# A Helical Minibinder Against Ribosome Biogenesis GTPase A

The starting design was a 65-residue minibinder, two helices joined by a short loop, modelled against ribosome biogenesis GTPase A from the Terrabacteria group.

Target sequence: MNNENKTNINWYPGHMAKTKNEVKKIMPLIDVVFELIDARIPYSSKMRDIDDIIKNKFRVLVMTKKDLCDISVTNKWINYYENLGYKVVLTNLSSGDDYKDVLNATSEVINKINDIRKEKGLKPKEIKALVMGVPNVGKSTFINKLAHKKVASTGNKPGVTKSNTWLKTKYNMVILDTPGVLWPKMDDKLVAYNLAATGAIRLEVLPINDVAYHILECLNKYYPNKLKERYGLDKLTDDILSDYDIIKNKLNIKGEASFNNISKTIIDDVRMEYIKGITLDRNDN

Starting design: DRDRDRERERRRRRYDKILDGLAKQYERLQRQFDEASGSDAEEIDEQIDKVIRKMMKILRALREL

Predicted complex (target, then binder):
């Protein structure tokens, strides 16, 4: 068994970590959890560590960045999470048409909660929601789309919110604006590489050559046409230096570009959306 | 300054203990609510609301330390 999977690394210098116990303490306040994940990495971007404390709540899993993912592969992940009891929405938060699916799912969950109350002889209530997600998955955009007025910062500053406040939405629902950030567990190096490749964590603490090579391996195995179209490779070979020379020439990078500079470009191709239609997490078994 | 820091820590621990007790009370009430209907469910729902309001007060006080 490999010990590399046991290393815990703080991927967000200067941010306060929030523990599982701190999340558990606020759950009595919450009726529904909206968890935002990146559709290209639907396993890696999920905060699996807290599933046991949220499983008794209504759970909406919002897979963002629909326009960047491999829809057929991501649909298998949708089915997987639906079988675990999640309401799953695949969306592009920047698209007005896809935004409607978020609104419909929100209404559906509110109605389910209040139908259960009606069956018990109770009046409908104002629904209390928690929104969570790794950085850069669109959490602030999601909150602002639901909000009655624009109140959420687009740049998340974990631990700087000085009060727990309820943010009014267009529905009979409020969103808890709680301080702190939930950190995914990165026990698996491949999870960390996927988070880095898609921009959810910073590159400064990872071996960038390993992240870039992970991207190339995924393209070689699952998207060989994209490997050829972008980088000029029919396949990866055992001669990495030769493969990198082909990539350098295809991208028209002049001069003596270092191995690190080419690796940075490969990662940036995913982050800057020059490579689209990929899903890096695979659930083939 | 050390005395202020020690007093702040004592108040934080006191608030955390109160919050833990409220969380246990919530769990007990939620189990009762799950089994109830009609007027019994309404009474338990009101008790849950009171516990939640107390928890919100404690969370606010913890933030202001």
């Amino acid at each position: 068994m490999n010990n590399e999977n046991k290393t815990n690394i703080n991927w967000y210098p200067g941010h306060m970590a929030k523990t599982k116990n701190e999340v558990k303490k606020i759950m009595p306040l919450i009726d529904v959890v909206f968890e935002l994940i990146d559709a290209r990495i639907p396993y890696s971007s999920k905060m699996r560590d807290i599933d046991d404390i949220i499983k008794n709540k209504f759970r909406v899993l919002v897979m963002t960045k629909k326009d960047l993912c491999d829809i057929s592969v991501t649909n298998k992940w949708i089915n997987y999470y639906e079988n675990l009891g999640y309401k799953v929405v695949l969306t592009n938060l920047s698209s007005g048409d896809d935004y409607k699916d978020v609104l419909n799912a929100t209404s559906e969950v509110i109605n389910k909660i209040n139908d259960i109350r009606k069956e018990k002889g109770l009046k409908p209530k104002e629904i209390k929601a928690l929104v969570m997600g790794v950085p850069n998955v669109g959490k602030s955009t999601f909150i602002n789309k639901l909000a009655h007025k624009k109140v959420a910062s687009t740049g998340n500053k974990p631990g700087v919110t000085k009060s727990n406040t309820w943010l009014k939405t267009k529905y009979n629902m409020v969103i808890l604006d709680t301080p702190g950030v939930l950190w995914p567990k990165m026990d698996d190096k491949l999870v960390a590489y996927n988070l880095a490749a898609t921009g959810a964590i910073r590159l400064e603490v990872l071996p960038i050559n390993d992240v870039a090579y992970h991207i190339l391996e995924c393209l070689n195995k699952y998207y060989p046409n994209k490997l050829k179209e972008r980088y000029g490779l029919d396949k990866l070979t055992d001669d990495i230096l030769s493969d990198y020379d082909i990539i350098k020439n295809k991208l028209n990078i002049k001069g003596e570009a270092s191995f690190n500079n080419i690796s940075k470009t490969i990662i940036d191709d995913v982050r800057m959306e020059y490579i689209k239609g990929i899903t890096l997490d695979r659930n083939d078994n | 300054d050390r005395d202020r820091d020690r007093e702040r820590e004592r108040r934080r621990r006191r608030y955390d203990k109160i919050l833990d007790g409220l969380a246990k009370q919530y769990e007990r009430l939620q189990r009762q609510f799950d089994e109830a209907s009609g007027s019994d469910a309404e009474e338990i729902d009101e008790q849950i609301d009171k516990v939640i309001r107390k928890m919100m007060k404690i969370l606010r006080a913890l933030r202001e330390l």

The binder lay across two neighboring patches. At one, its L19, Y26, I52, M55 and M56 met a surface formed by target K25, P28, L29, K57 and W166. At the other, its loop and the adjoining helix ends gathered around target K120 and L122, while binder D45 formed a salt bridge with target R117.

All structures and binding changes described here were computed rather than measured, and reflect how a predictive model judged each variant's interface. Every design was made from, and compared with, the best one so far, called the parent sequence.

## Side chains facing the two patches

M56D changed a methionine in the binder's second helix that had rested against target L29 and W166. The variant was predicted to be an improved binder and became the parent sequence. The aspartate kept the contact with L29 and added a hydrogen bond to W166, while binder L59 also settled against L29. Tryptophan is mostly hydrophobic, but its ring NH donates hydrogen bonds, so a short acceptor probably made better use of this spot.

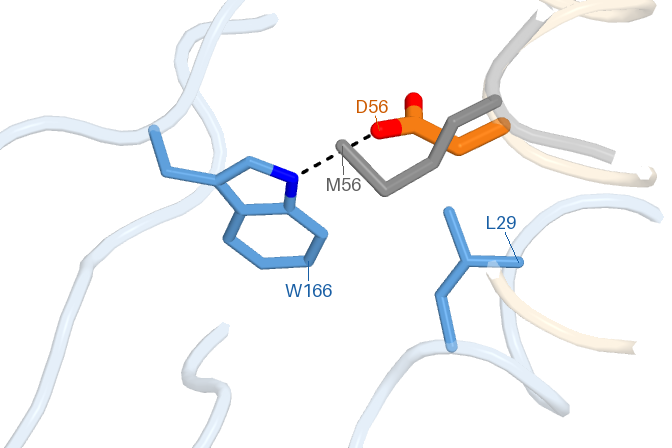
M56D beside target L29 and W166, with the old side chain in gray, the new one in orange and target residues in blue. Dashes in these pictures mark polar contacts in a single prediction; the discussion ignores those that don't recur across predictions.

F33W enlarged an aromatic residue near the end of the first helix, where phenylalanine had touched target K120 and L122 and hydrogen-bonded to K120 through its backbone. In the model this looked like an improvement, and it was carried forward. Tryptophan preserved those interactions and also reached target I116, although binder E42 drew away from L122. The broader ring likely covered more of the nonpolar surface formed by I116, L122 and the lysine's hydrocarbon stem.

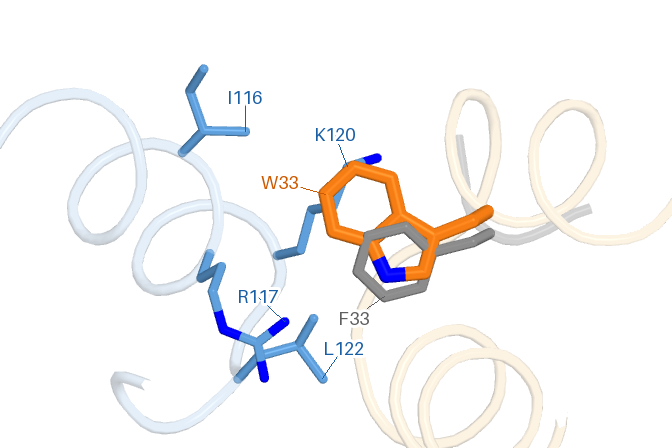
F33W among target I116, R117, K120 and L122.

A23M lengthened a first-helix residue that had made no consistent contact with the target. Introduced into the parent sequence, it left predicted binding about the same and was not kept. The methionine reached target K25 and P28, but the hydrogen bond from binder D56 to target W166 disappeared. The gain and the loss may have cancelled.

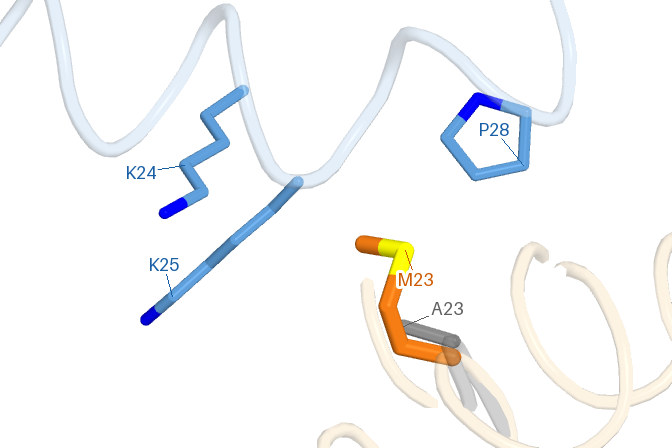
A23M near target K24, K25 and P28.

## The helix faces and their margins

Y26Q+D34W+D56F altered both patches. Binder Y26 had lain against target P28 and hydrogen-bonded to K57, the backbone of D34 had bonded to target K120, and D56 had engaged target L29 and W166. With these changes, predicted affinity fell sharply, and the design was discarded. The model could no longer place the binder reliably. Losing the tyrosine ring or the acceptor at position 56 could have contributed, but no single change could be blamed.

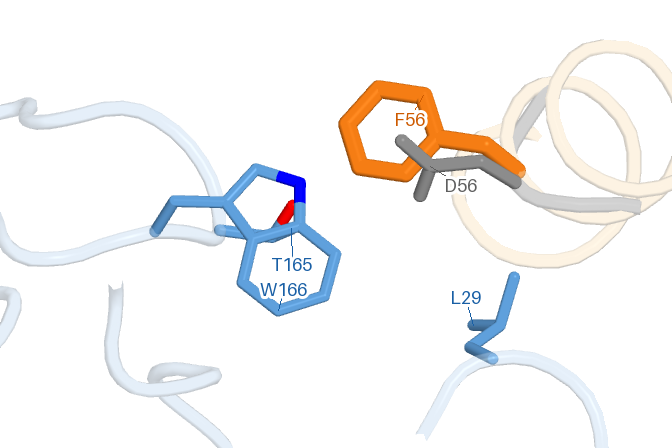
D56F, one of the combined changes, with target L29, T165 and W166.

E42D shortened an acidic residue early in the second helix that had only grazed target L122. The computed verdict was reduced binding, so E42 stayed. Aspartate grazed L122 in much the same way, and the contacts did not explain the decline. Its weaker tendency to form helices was one possible cause.

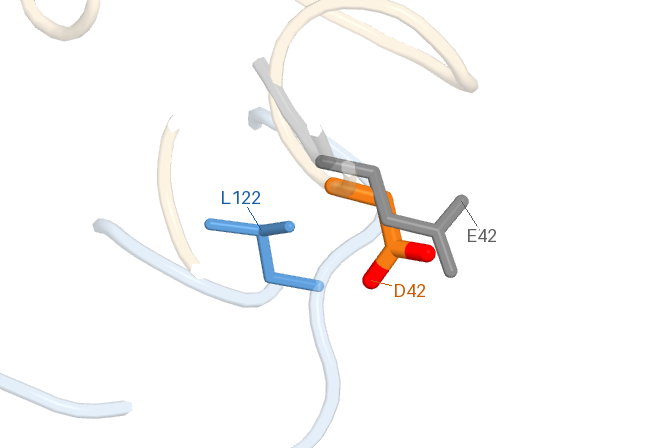
E42D next to target L122.

S37A+I52A+L59F combined a loop change with changes in the second helix. Binder S37 had brushed target K120, I52 had covered target P28 and L29, and L59 had sat against target I26 and L29. This variant was modelled as a severely compromised binder and was dropped. A37 still brushed K120, but A52 scarcely reached L29, and F59 retained only I26. Binder Y26 exchanged its bond to target K57 for one to the backbone of P28, and W33 gained contact with target R117. Uncovering L29 was a plausible cause, though the changes were not tested separately.

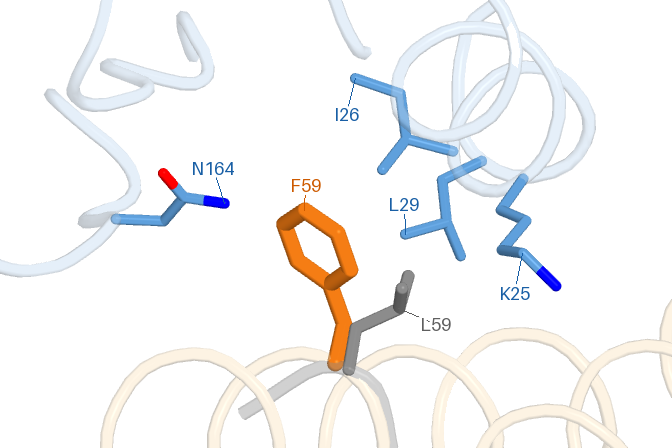
L59F, one of the combined changes, with target K25, I26, L29 and N164.

D16I+M55S+R63K replaced binder residues that had, respectively, formed a salt bridge with target K25, pressed against target P28 and touched target N164. The prediction marked a large step backward, and the parent sequence stood. I16 lay against K25 without a charge to pair with it, S55 only skimmed P28 and L29, and K63 found no lasting partner. Binder I52 also lost P28, and D56 lost its bond to W166. New contacts at the other patch, W33 with target R117 and E42 with target L122, evidently did not offset the loosening around the proline.

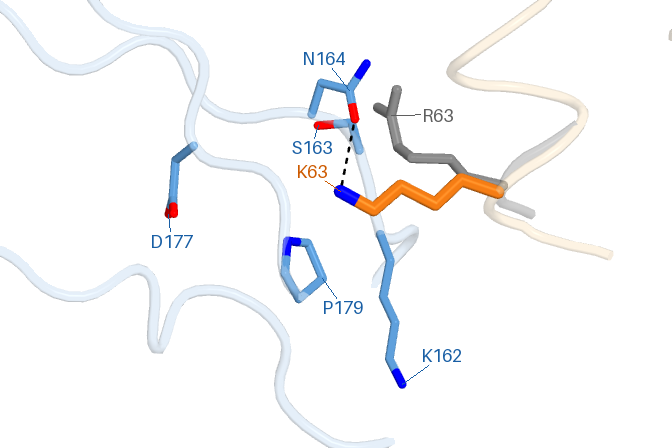
R63K, one of the combined changes, near target K162, S163, N164, D177 and P179.

D16R+M55A+R63I changed the same binder positions, the partners of target K25, P28 and N164. In the parent sequence, this combination was predicted to impair binding heavily, and it was set aside. No dependable binding arrangement emerged. Arginine would have brought a positive charge toward K25, and alanine would have offered P28 little cover. Either might have mattered, as might the loss of R63.

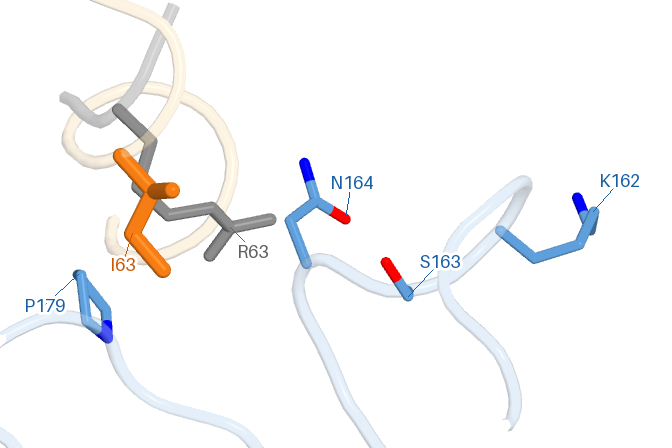
R63I, one of the combined changes, near target K162, S163, N164 and P179.

## The nonpolar contact surfaces

I52E put an acid where the binder's isoleucine had covered target P28 and L29. With this change the expected affinity fell, and I52 was retained. Glutamate stayed against L29 and formed a salt bridge with target K128, but it left P28, and binder D56 and L59 both lost contact with L29. The pull toward K128 may have shifted the helix, trading close packing for an ion pair of less value.

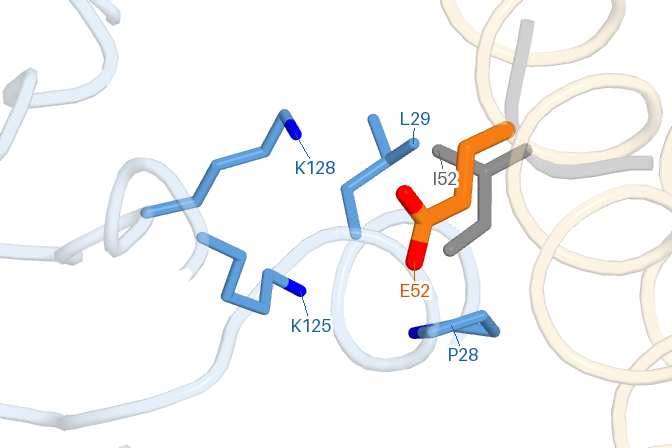
I52E with target P28, L29, K125 and K128.

W33E replaced the binder ring that had spanned target I116, K120 and L122 and whose backbone had bonded to K120. The model's verdict was greatly reduced binding, and the change was rejected. Glutamate made only glancing contact with K120 and L122. The backbone hydrogen bonds from binder positions 33, 34 and 36 to K120 vanished, as did the bond from Y26 to target K57, although D34 gained a salt bridge with K120. Together with F33W, this suggested that a large ring both covered the patch and held the lysine in position for the backbone.

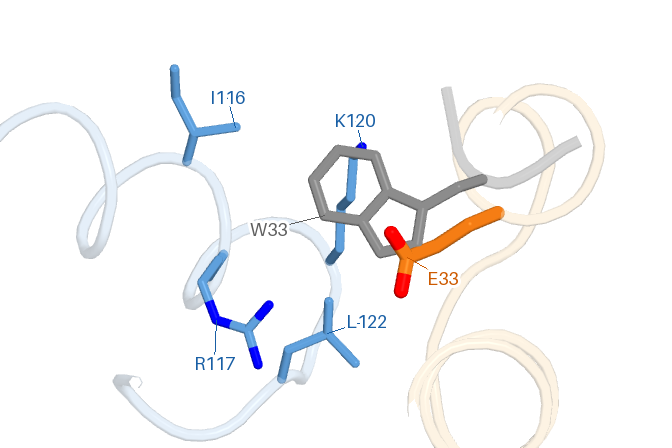
W33E among target I116, R117, K120 and L122.

M55E changed only the binder methionine that had pressed against target P28. The variant was computed to be a far weaker binder and went no further. The model found no convincing placement for it. A proline ring offers nonpolar surface and no hydrogen-bond donor, so a carboxylate would probably pay for shedding water and gain little in return. This result also made the loss of M55 a stronger suspect in the designs containing M55S and M55A.

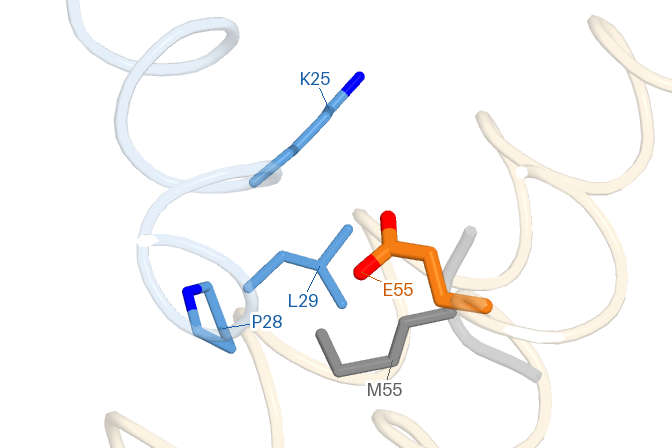
M55E facing target K25, P28 and L29.

## The rim and the connecting loop

E64G removed a side chain near the binder's C terminus that had just brushed target S163. In the prediction this made little difference, and the parent sequence remained. Glycine made no persistent target contact, while binder E42 moved against target L122. The glutamate had probably contributed little, and glycine's flexibility may have cost little so near the chain's end.

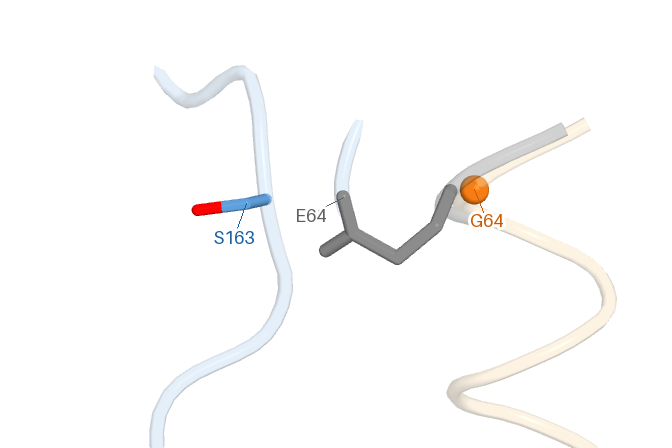
E64G beside target S163.

A36S+E42R+I52Q touched both patches. Binder A36 had bonded to target K120 through its backbone, E42 had grazed target L122, and I52 had covered target P28 and L29. Together the changes boosted predicted binding, and the design became the parent sequence. S36 kept the backbone bond, and R42 lightly touched target G121 and L122. Q52 stayed against L29 and hydrogen-bonded to the backbone of P28. Unlike glutamate, neutral glutamine can donate a hydrogen bond to a backbone carbonyl, which may explain why it fitted here. The gain nevertheless belonged to the combination, since none of its changes was tried alone.

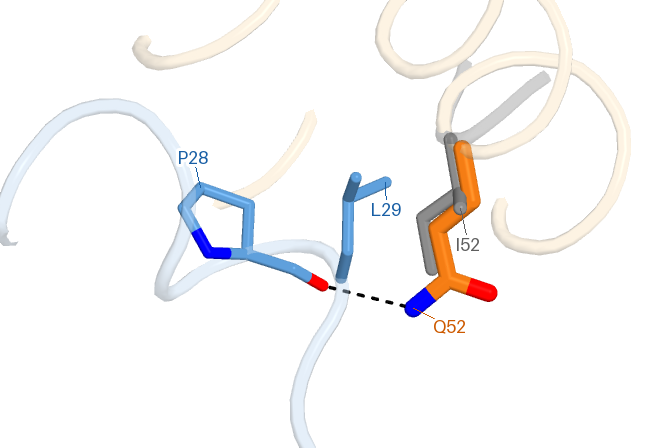
I52Q, one of the combined changes, with target P28 and L29.

G38Q added a side chain in the binder's loop, where glycine had made a backbone-to-backbone hydrogen bond with target K120. With it, modelled affinity stayed about where it was, and G38 was kept. Glutamine bonded instead to the backbone of target E119 and lay against K120 and G121, while binder A41 also met K120. The new interactions apparently did no more than replace the original bond.

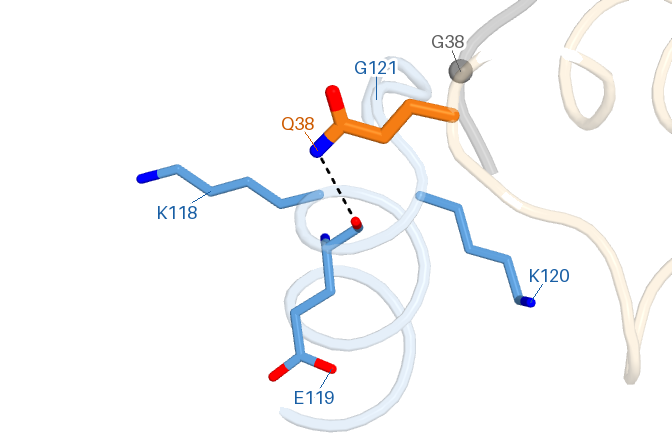
G38Q near target K118, E119, K120 and G121.

## The assembled interface

The best design carried F33W+A36S+E42R+I52Q+M56D. It was predicted to bind far better than the starting design, and its interface was modelled with confidence.

Final design: DRDRDRERERRRRRYDKILDGLAKQYERLQRQWDESSGSDAREIDEQIDKVQRKMDKILRALREL

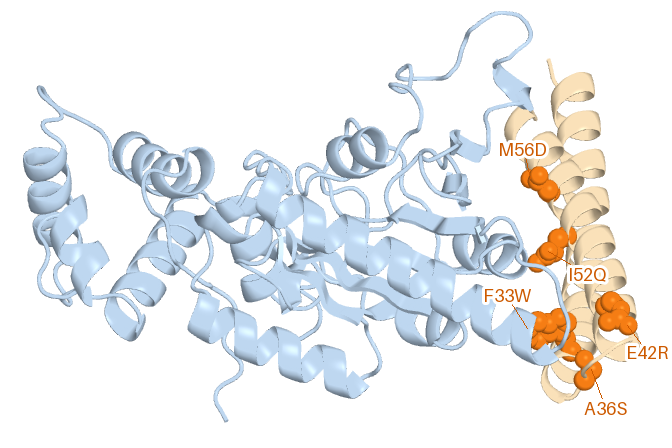
The whole final complex, with the target in pale blue, the binder in pale orange and the side chains that differ from the start as orange spheres.

At the patch formed by target I116, K120 and L122, the predictions favored a large aromatic side chain at binder position 33, with tryptophan the best of those tried. The backbone of binder residues 33, 34, 36 and 38 held K120, and the salt bridge from D45 to target R117, though never varied, remained alongside.

Around target P28 and L29, they favored nonpolar cover edged with well-placed polar groups: methionine at binder position 55, aspartate at 56 to accept a bond from W166, and at 52 a neutral side chain long enough to lie against L29, glutamine in the best combination. Binder D16, Y26 and L59 completed this surface, though each was changed only together with other positions.

The predictions disfavored acids at binder positions 33, 52 and 55, even where a new salt bridge formed, as well as aspartate at 42 and combinations that stripped cover from P28 or L29. Extra contacts from positions 23 and 38 brought no clear predicted gain when existing hydrogen bonds were lost in exchange.